The binder covers a surface of the PBP domain-containing protein from Emiliania huxleyi that is made mostly of loops, with several prolines, a pair of phenylalanines and some charged side chains. The binder is a nanobody (VHH) and meets this surface with both its CDR loops and its framework.

Target sequence: LKLRAGGASFPAAMYRDITFAYSFLHPTTGGVDISYHSVGSSAGKRWIVDGSRRCDGARPCVTLDWAASDSLLTESDYAAYPDLRMFPTMAGAVVPIFNLPGFREGEDLLLTPALVSKVFRGAVTHWDDPEIVSINPHLALPSARIVLCVRADGSGTTEIFKKALSAFEPEFAERVGASSNAKWGPTNVTRRRLNSGVASFVAHTPFALGYSVLAEARNAGLPFATL

Starting nanobody: EVQLVESGGGLVQAGGSLRLFCAASGFTIGSYWIAWLRQAPGKRREWVALILTDGDTYYADSVKDRFTISRDNAKNTVSLQMNSLKPEDTAIYFCARNKINRADLWGQGTQVTVSS

Co-folded model of the target and the binder:
């Protein structure tokens, strides 16, 4: 028996480890083979509810037995597909991740949620901005532009992050809003696919700031800001 | 056994030049990002320059066009050429090896003093 799954990149490493271990620990279960494809929350939600449309010629045709998402199905999704169920499997945090050369072991970067909102909407553009310096007086913050990295693909992680920023800063809610999409208004950003793509970009780019899930930040060895 | 050692500091008059060296032992310097930082008495540490593994360089605005960071892989060193020195450049200069997560190796520093 083969089961295909896909969706959010947040749980991908955990799901792969669990499904791999299951195949070795339970040989009497009939040899269930489970594969998980990290394709993003939006793709996972779309493919589990609308299998006939994912073969539209421009995209891979994928049949899913289950999907994972960082964000919920809507009331209209449940109305259209009343036999779908969601249940929580794990929890984690969406964190701002950064790469600032010259930080000592034990030094932490503080960024208030309102300040993170200002950075991601383009109101604060440099690491040595007075608002950042004032809450990090002991850090060697560089006179350098912040290199922003966001998700290129539709993402429940992005939706969670934008919802948080919108809740803490009304102007972010007004100018950017809360969505899973890759649109950030007029802010100049670099885009990468999946949580791992953002983490990899930040890990290889000095002065970069992005967001990802805590597990991915730790896997990449990246520091994340304290809120 | 694994260390960075700075050298080349000293006293120089304003407008003068000085070259600092950062020598690595126990590891290949070109495999890491190497930063120069400085700290004047009573002031916080200040980032100055950075060289990446691919050779790309970055500079603080206060030193841009006056300082040049470079790497000599054969000698396993990174250097900082400092031109048009000003009294405000007076500090202890440190080089630091940077991994993705943090600077994990530091030299003890070399004093640069710029007299007016």
């Amino acid at each position: 028996l083969k089961l295909r799954a896909g969706g959010a990149s947040f749980p991908a490493a955990m799901y792969r480890d669990i499904t791999f271990a299951y195949s070795f620990l339970h040989p009497t279960t009939g040899g269930v083979d489970i594969s998980y494809h990290s394709v993003g929350s939006s793709a996972g939600k779309r493919w589990i509810v609308d299998g006939s449309r994912r073969c539209d010629g421009a995209r891979p045709c994928v049949t899913l037995d289950w999907a994972a998402s960082d964000s919920l199905l809507t009331e209209s999704d449940y109305a259209a597909y009343p036999d779908l169920r969601m249940f929580p499997t794990m929890a984690g945090a969406v964190v701002p991740i950064f790469n600032l050369p010259g930080f000592r072991e034990g030094e932490d970067l503080l960024l208030t949620p309102a300040l993170v909102s200002k950075v991601f909407r383009g109101a604060v553009t440099h690491w040595d901005d007075p608002e950042i310096v004032s809450i990090n007086p002991h850090l060697a913050l560089p006179s350098a532009r912040i290199v922003l990295c966001v998700r290129a693909d539709g993402s429940g992680t992005t939706e969670i992050f934008k919802k948080a920023l919108s809740a803490f800063e009304p102007e972010f809610a007004e100018r950017v809003g809360a969505s899973s999409n890759a649109k950030w208004g007029p802010t100049n950003v670099t885009r990468r696919r999946l949580n791992s793509g953002v983490a990899s970009f930040v890990a290889h780019t000095p002065f970069a700031l992005g967001y990802s899930v805590l597990a991915e930040a730790r896997n990449a060895g990246l520091p994340f800001a304290t809120l | 056994e694994v260390q960075l050692v700075e050298s080349g500091g000293g006293l120089v008059q304003a407008g003068g030049s000085l070259r600092l060296f950062c020598a690595a032992s126990g590891f290949t310097i070109g495999s890491y990002w190497i930063a120069w930082l400085r700290q004047a008495p009573g002031k916080r540490r200040e980032w100055v320059a950075l060289i990446l593994t691919d050779g790309d360089t970055y500079y603080a605005d206060s030193v841009k066009d006056r300082f040049t960071i470079s790497r000599d892989n054969a000698k396993n060193t990174v250097s900082l050429q400092m031109n048009s020195l000003k009294p405000e450049d007076t500090a202890i200069y440190f080089c630091a090896r940077n991994k993705i997560n943090r600077a994990d190796l530091w030299g003890q520093g070399t004093q640069v003093t710029v007299s007016s």

All structures and shifts in binding described here are computational predictions, not experimental observations. Residues are numbered sequentially along each chain, not by an antibody scheme.

## Candidate 1: W33F

The binder's Trp33, in CDR1, rests against target Asn99, Pro101, His204, Thr205 and Pro206. Replacing it with phenylalanine is computed to be strongly unfavorable, and the starting design is kept. The variant cannot be placed reliably on the target, which suggests that a smaller ring cannot span the loops that the indole bridges.

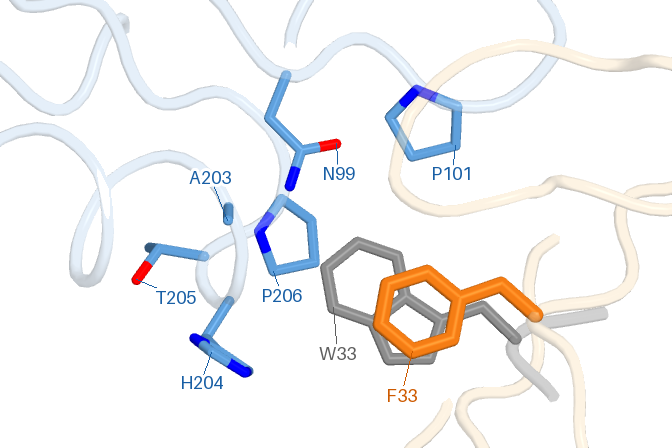
W33F, with the old side chain in gray, the new one in orange, and target residues including Asn99, Pro101 and Pro206 in blue. Dashes in these pictures mark polar contacts in a single prediction; the text counts only contacts that most of the models share.

## Candidate 2: N101G and A103S

In CDR3, binder Asn101 only grazes target Pro223, while binder Ala103 lies against target Gly102 and shares a backbone hydrogen bond with target Phe103. The two changes together are computed to be favorable and are carried forward.

Gly101 now makes a backbone hydrogen bond with target Leu100. Ser103 keeps the alanine's contacts, bonds through its hydroxyl to the backbone of target Gly102, and adds a backbone bond with target Glu105. These gains apparently outweigh the loss of binder Arg102's hydrogen bonds and the approach of binder Asp104 to the like-charged target Glu105. Neither change can be credited alone.

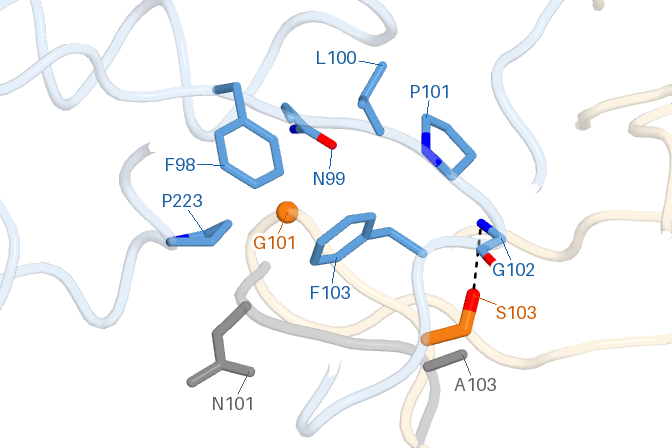
N101G and A103S beside target Leu100, Pro101, Gly102 and Phe103.

## Candidate 3: W33S and G101Y

Serine replaces the binder's loop-bridging Trp33, and tyrosine replaces the Gly101 that bonds to target Leu100. Against the best design so far, this is computed to be very unfavorable, and no dependable complex emerges. Losing the indole could be explanation enough, given candidate 1, so the tyrosine's effect is unknown.

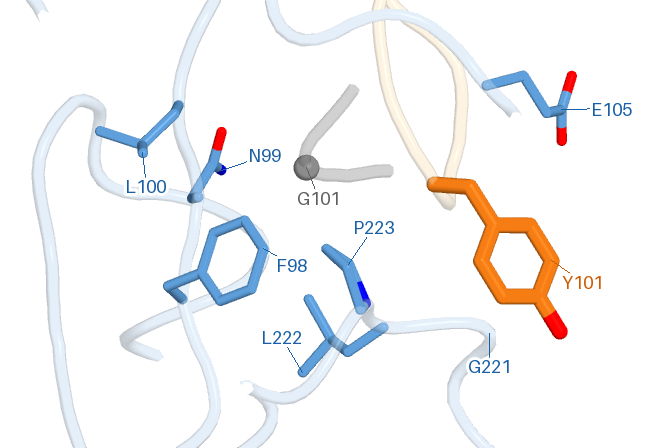
G101Y laid onto the earlier design's pose, near target Asn99, Leu100 and Pro223.

## Candidate 4: N98W

Binder Asn98, in CDR3, touches target Pro101. Tryptophan here is computed to be strongly unfavorable, even though it hydrogen-bonds to target Asn99 and touches the target loop from Leu100 to Phe103. Binder Gly101 and Arg44 lose their bonds to the backbones of target Leu100 and Leu139, respectively, so the bulky ring may make its contacts by displacing others.

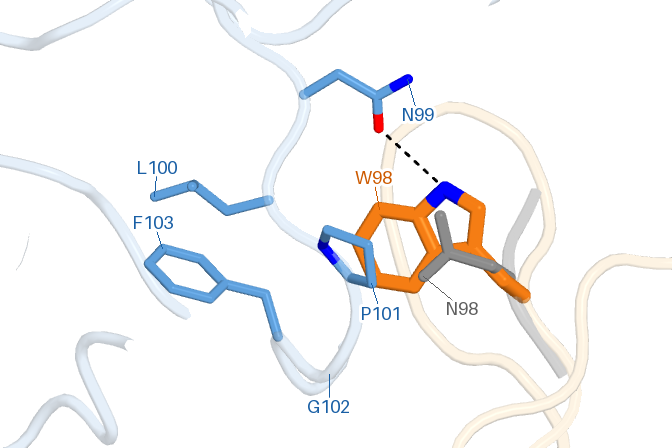
N98W against the target stretch from Asn99 to Phe103.

## Candidate 5: Y58H

In CDR2, binder Tyr58 leans on target Pro206 and Phe207. The change to histidine is computed to be about neutral and is not kept. Histidine reaches the same residues, suggesting that another flat ring can serve here.

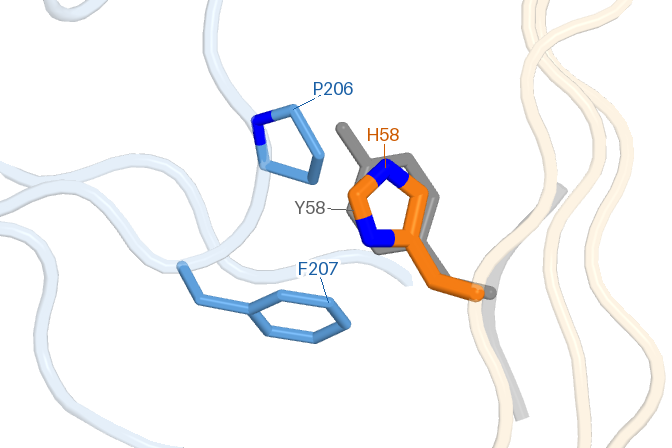
Y58H next to target Pro206 and Phe207.

## Candidate 6: L50W

Binder Leu50, also in CDR2, sits among target Pro101, Pro206 and Phe207. Tryptophan is computed to be favorable, and it joins Gly101 and Ser103 in the best design so far.

The indole retains the leucine's partners and extends to target Leu100. Binder Trp47 gains contact with target Pro101 and binder Asp61 bonds to target Ser143, although some contacts elsewhere lapse. The broader ring probably fills this nonpolar patch better, and aromatic faces generally pair well with prolines.

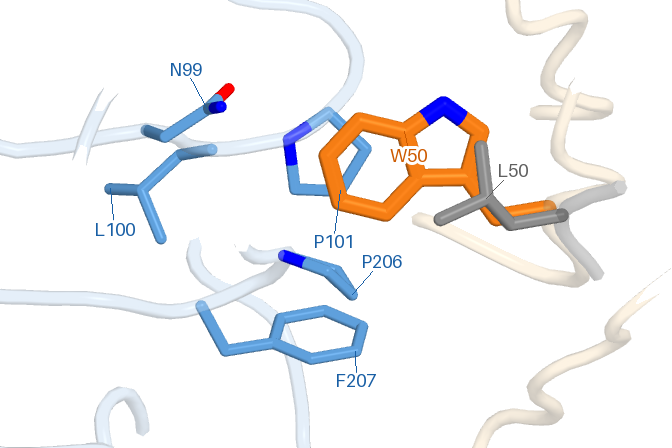
L50W among target Leu100, Pro101, Pro206 and Phe207.

## Candidate 7: W33Y and W50V

Binder Trp33 now lies along target His204, Thr205 and Pro206, while binder Trp50 covers the adjoining nonpolar patch. Shrinking both is computed to be highly unfavorable and leaves no trustworthy binding geometry. Lost aromatic surface is the likely cause, though the two effects cannot be separated.

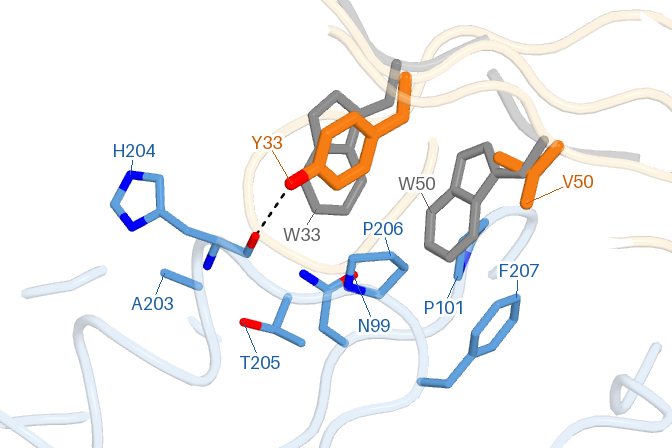
W33Y and W50V with target Pro101, His204, Pro206 and Phe207.

## Candidate 8: W50L and Y58W

This candidate returns binder Trp50 to leucine and enlarges binder Tyr58, both of which touch target Pro206 and Phe207. It is computed to be unfavorable. Leu50 reaches only target Pro101 and Pro206, and Trp58 finds no partners beyond those of the tyrosine. A larger ring at binder position 58 seems unable to make up for the one removed at 50.

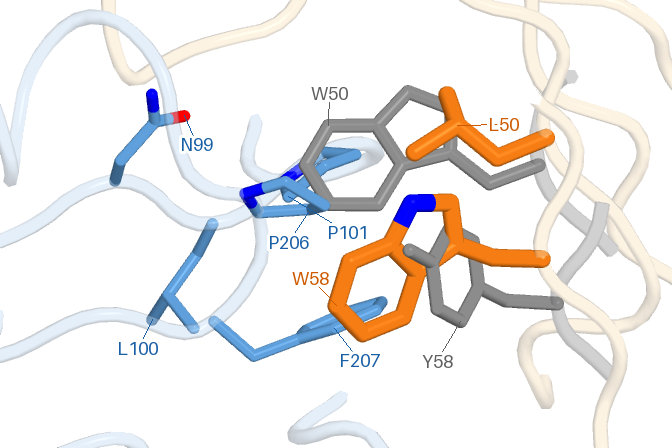
W50L and Y58W near target Pro101, Pro206 and Phe207.

## Candidate 9: W33H and S103V

Histidine takes the place of binder Trp33, beside target His204 to Pro206, and valine replaces binder Ser103, which bonds to the backbone of target Gly102 and Phe103. The combination is computed to be strongly unfavorable, with no reliable placement of the nanobody. Valine lacks the serine's hydroxyl, but the smaller ring at position 33 might account for the result by itself.

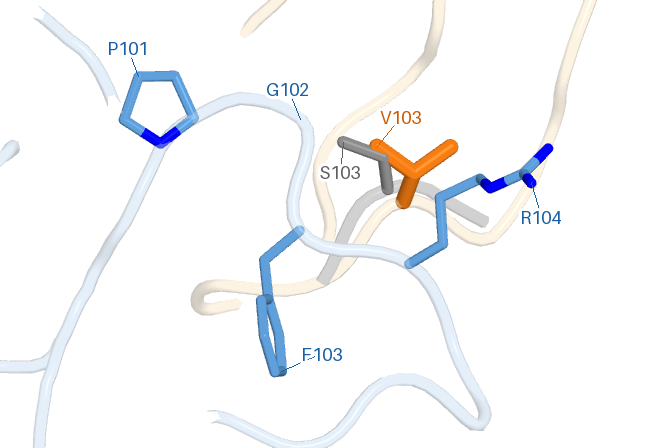
S103V beside the target loop from Pro101 to Arg104.

## Candidate 10: W50H and Y59H

Both changes fall in CDR2, where Trp50 contacts target Leu100, Pro101, Pro206 and Phe207, and Tyr59 just brushes target Ser143. The histidine pair is computed to be very unfavorable, and the bound arrangement becomes uncertain. A smaller, more polar ring plausibly suits the nonpolar patch poorly, although Y59H may contribute.

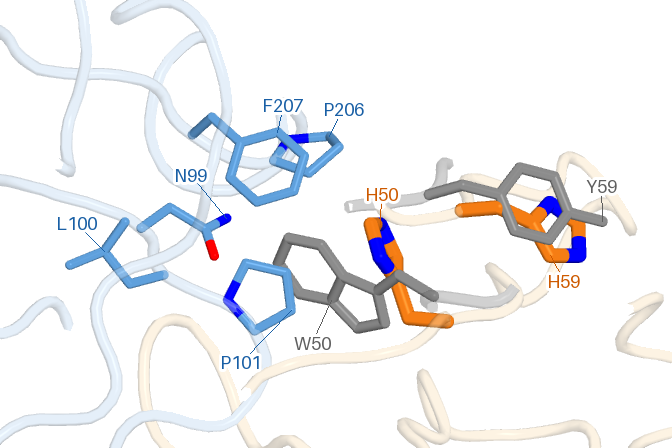
W50H and Y59H, shown with target Leu100, Pro101, Pro206 and Phe207.

## Candidate 11: Y59F and G101V

Binder Tyr59 has only its slight contact with target Ser143, and in the best design so far Gly101 merely skims target Asn99, Leu100, Phe103 and Pro223. Changing both is computed to be strongly unfavorable.

Phe59 has no lasting contact with the target, while Val101 rests against target Asn99 and Pro223. These contacts do not explain the result. A branched residue may strain the CDR3 backbone, but neither change is tested alone.

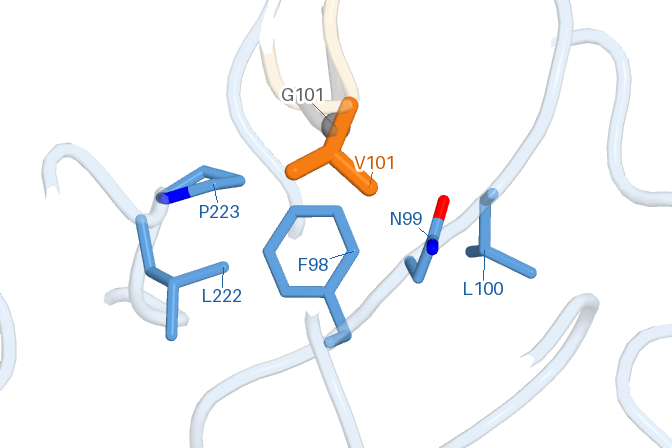
G101V near target Asn99, Leu100 and Pro223.

## Candidate 12: A35F and G101E

Binder Ala35, in CDR1, scarcely reaches target Pro101, and binder Gly101 sits lightly against the target loops. Enlarging the two is computed to be highly unfavorable, and no credible complex results. Crowding at either site, or burial of the glutamate's charge, could be responsible.

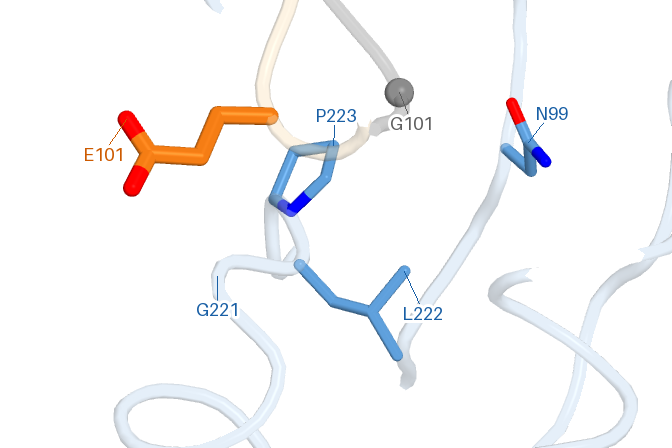
G101E with target Asn99, Gly221, Leu222 and Pro223.

## Candidate 13: W33Y and S103F

Tyrosine again replaces binder Trp33 along target His204 to Pro206, this time with phenylalanine in place of the Ser103 that bonds to target Gly102 and Phe103. The candidate is computed to be strongly unfavorable, and its position on the target is unresolved. The missing indole may be enough, though a bulky ring could also push CDR3 away from the target backbone.

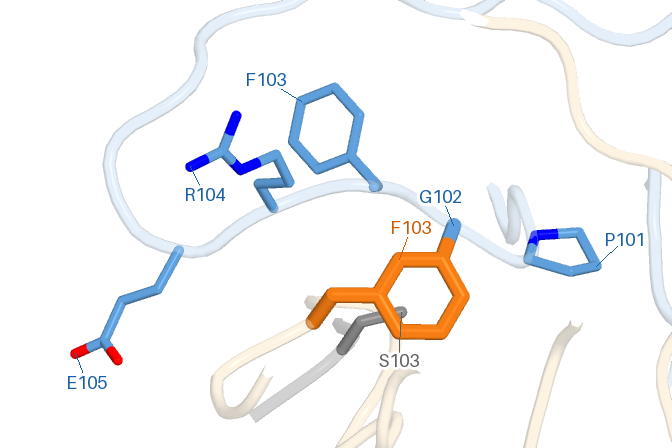
S103F beside the target loop from Pro101 to Glu105.

## Candidate 14: I100R and R102W

In CDR3, binder Ile100 makes only glancing contact with target Ala220 to Pro223, and binder Arg102 lies against target Phe103, Glu105 and Pro223. The paired change is computed to be favorable and is kept.

Arg100 hydrogen-bonds to the backbone of target Ala220. Trp102 retains the former partners, adds target Arg104 and Leu222, and bonds to the backbone of target Gly221, while binder Arg45 no longer rests against target Arg104. Fuller engagement of this edge of the site probably explains the gain, which cannot be assigned to either change alone.

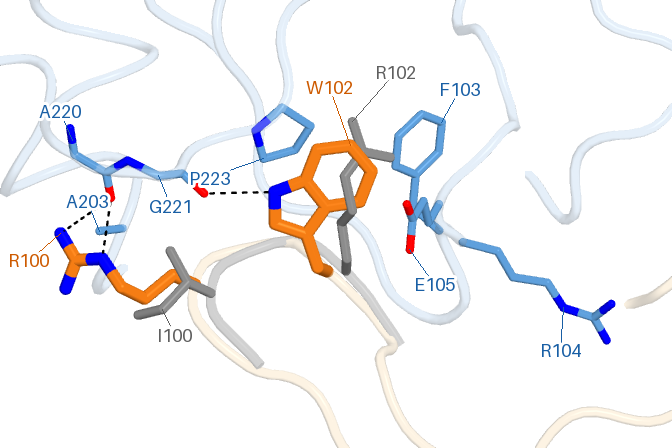
I100R and R102W with target Phe103, Arg104, Ala220, Gly221 and Pro223.

## The resulting design

Candidate 14 is the best overall, carrying L50W, I100R, N101G, R102W and A103S. It is computed to be far more favorable than the starting nanobody, and its interface is predicted with confidence.

Final sequence: EVQLVESGGGLVQAGGSLRLFCAASGFTIGSYWIAWLRQAPGKRREWVAWILTDGDTYYADSVKDRFTISRDNAKNTVSLQMNSLKPEDTAIYFCARNKRGWSDLWGQGTQVTVSS

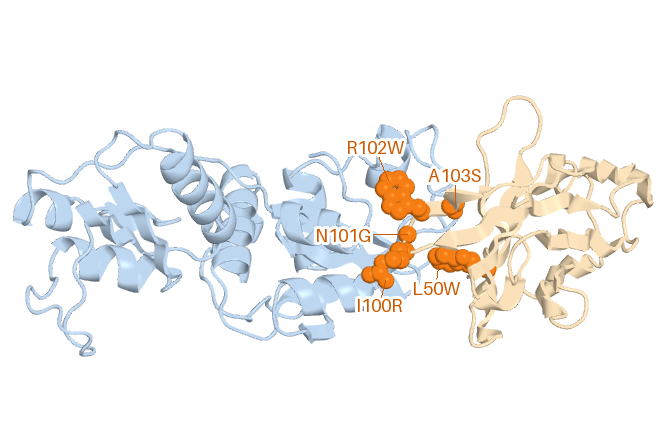
The whole final complex, with the target in pale blue, the binder in pale orange and the side chains that differ from the start as orange spheres.

## What this target wants from a binder

The predictions favor broad aromatic side chains over target Pro101, Pro206 and Phe207. Tryptophans at binder positions 33 and 50 have the clearest support, since each is tested by a single change. Binder Trp47 and Tyr58 share that patch, and position 58 also tolerates histidine.

In CDR3, the predictions favor hydrogen bonds to the target's exposed backbone. Small residues, glycine at 101 and serine at 103, suit the target loop around Gly102, while arginine at 100 and tryptophan at 102 engage target Ala220 to Pro223. The evidence supports these as pairs.

The changes to avoid, on these predictions, are replacing binder Trp33, shrinking Trp50 and placing tryptophan at 98. Bulky residues at binder positions 35, 101 and 103 are also suspect, although they appear only alongside other changes.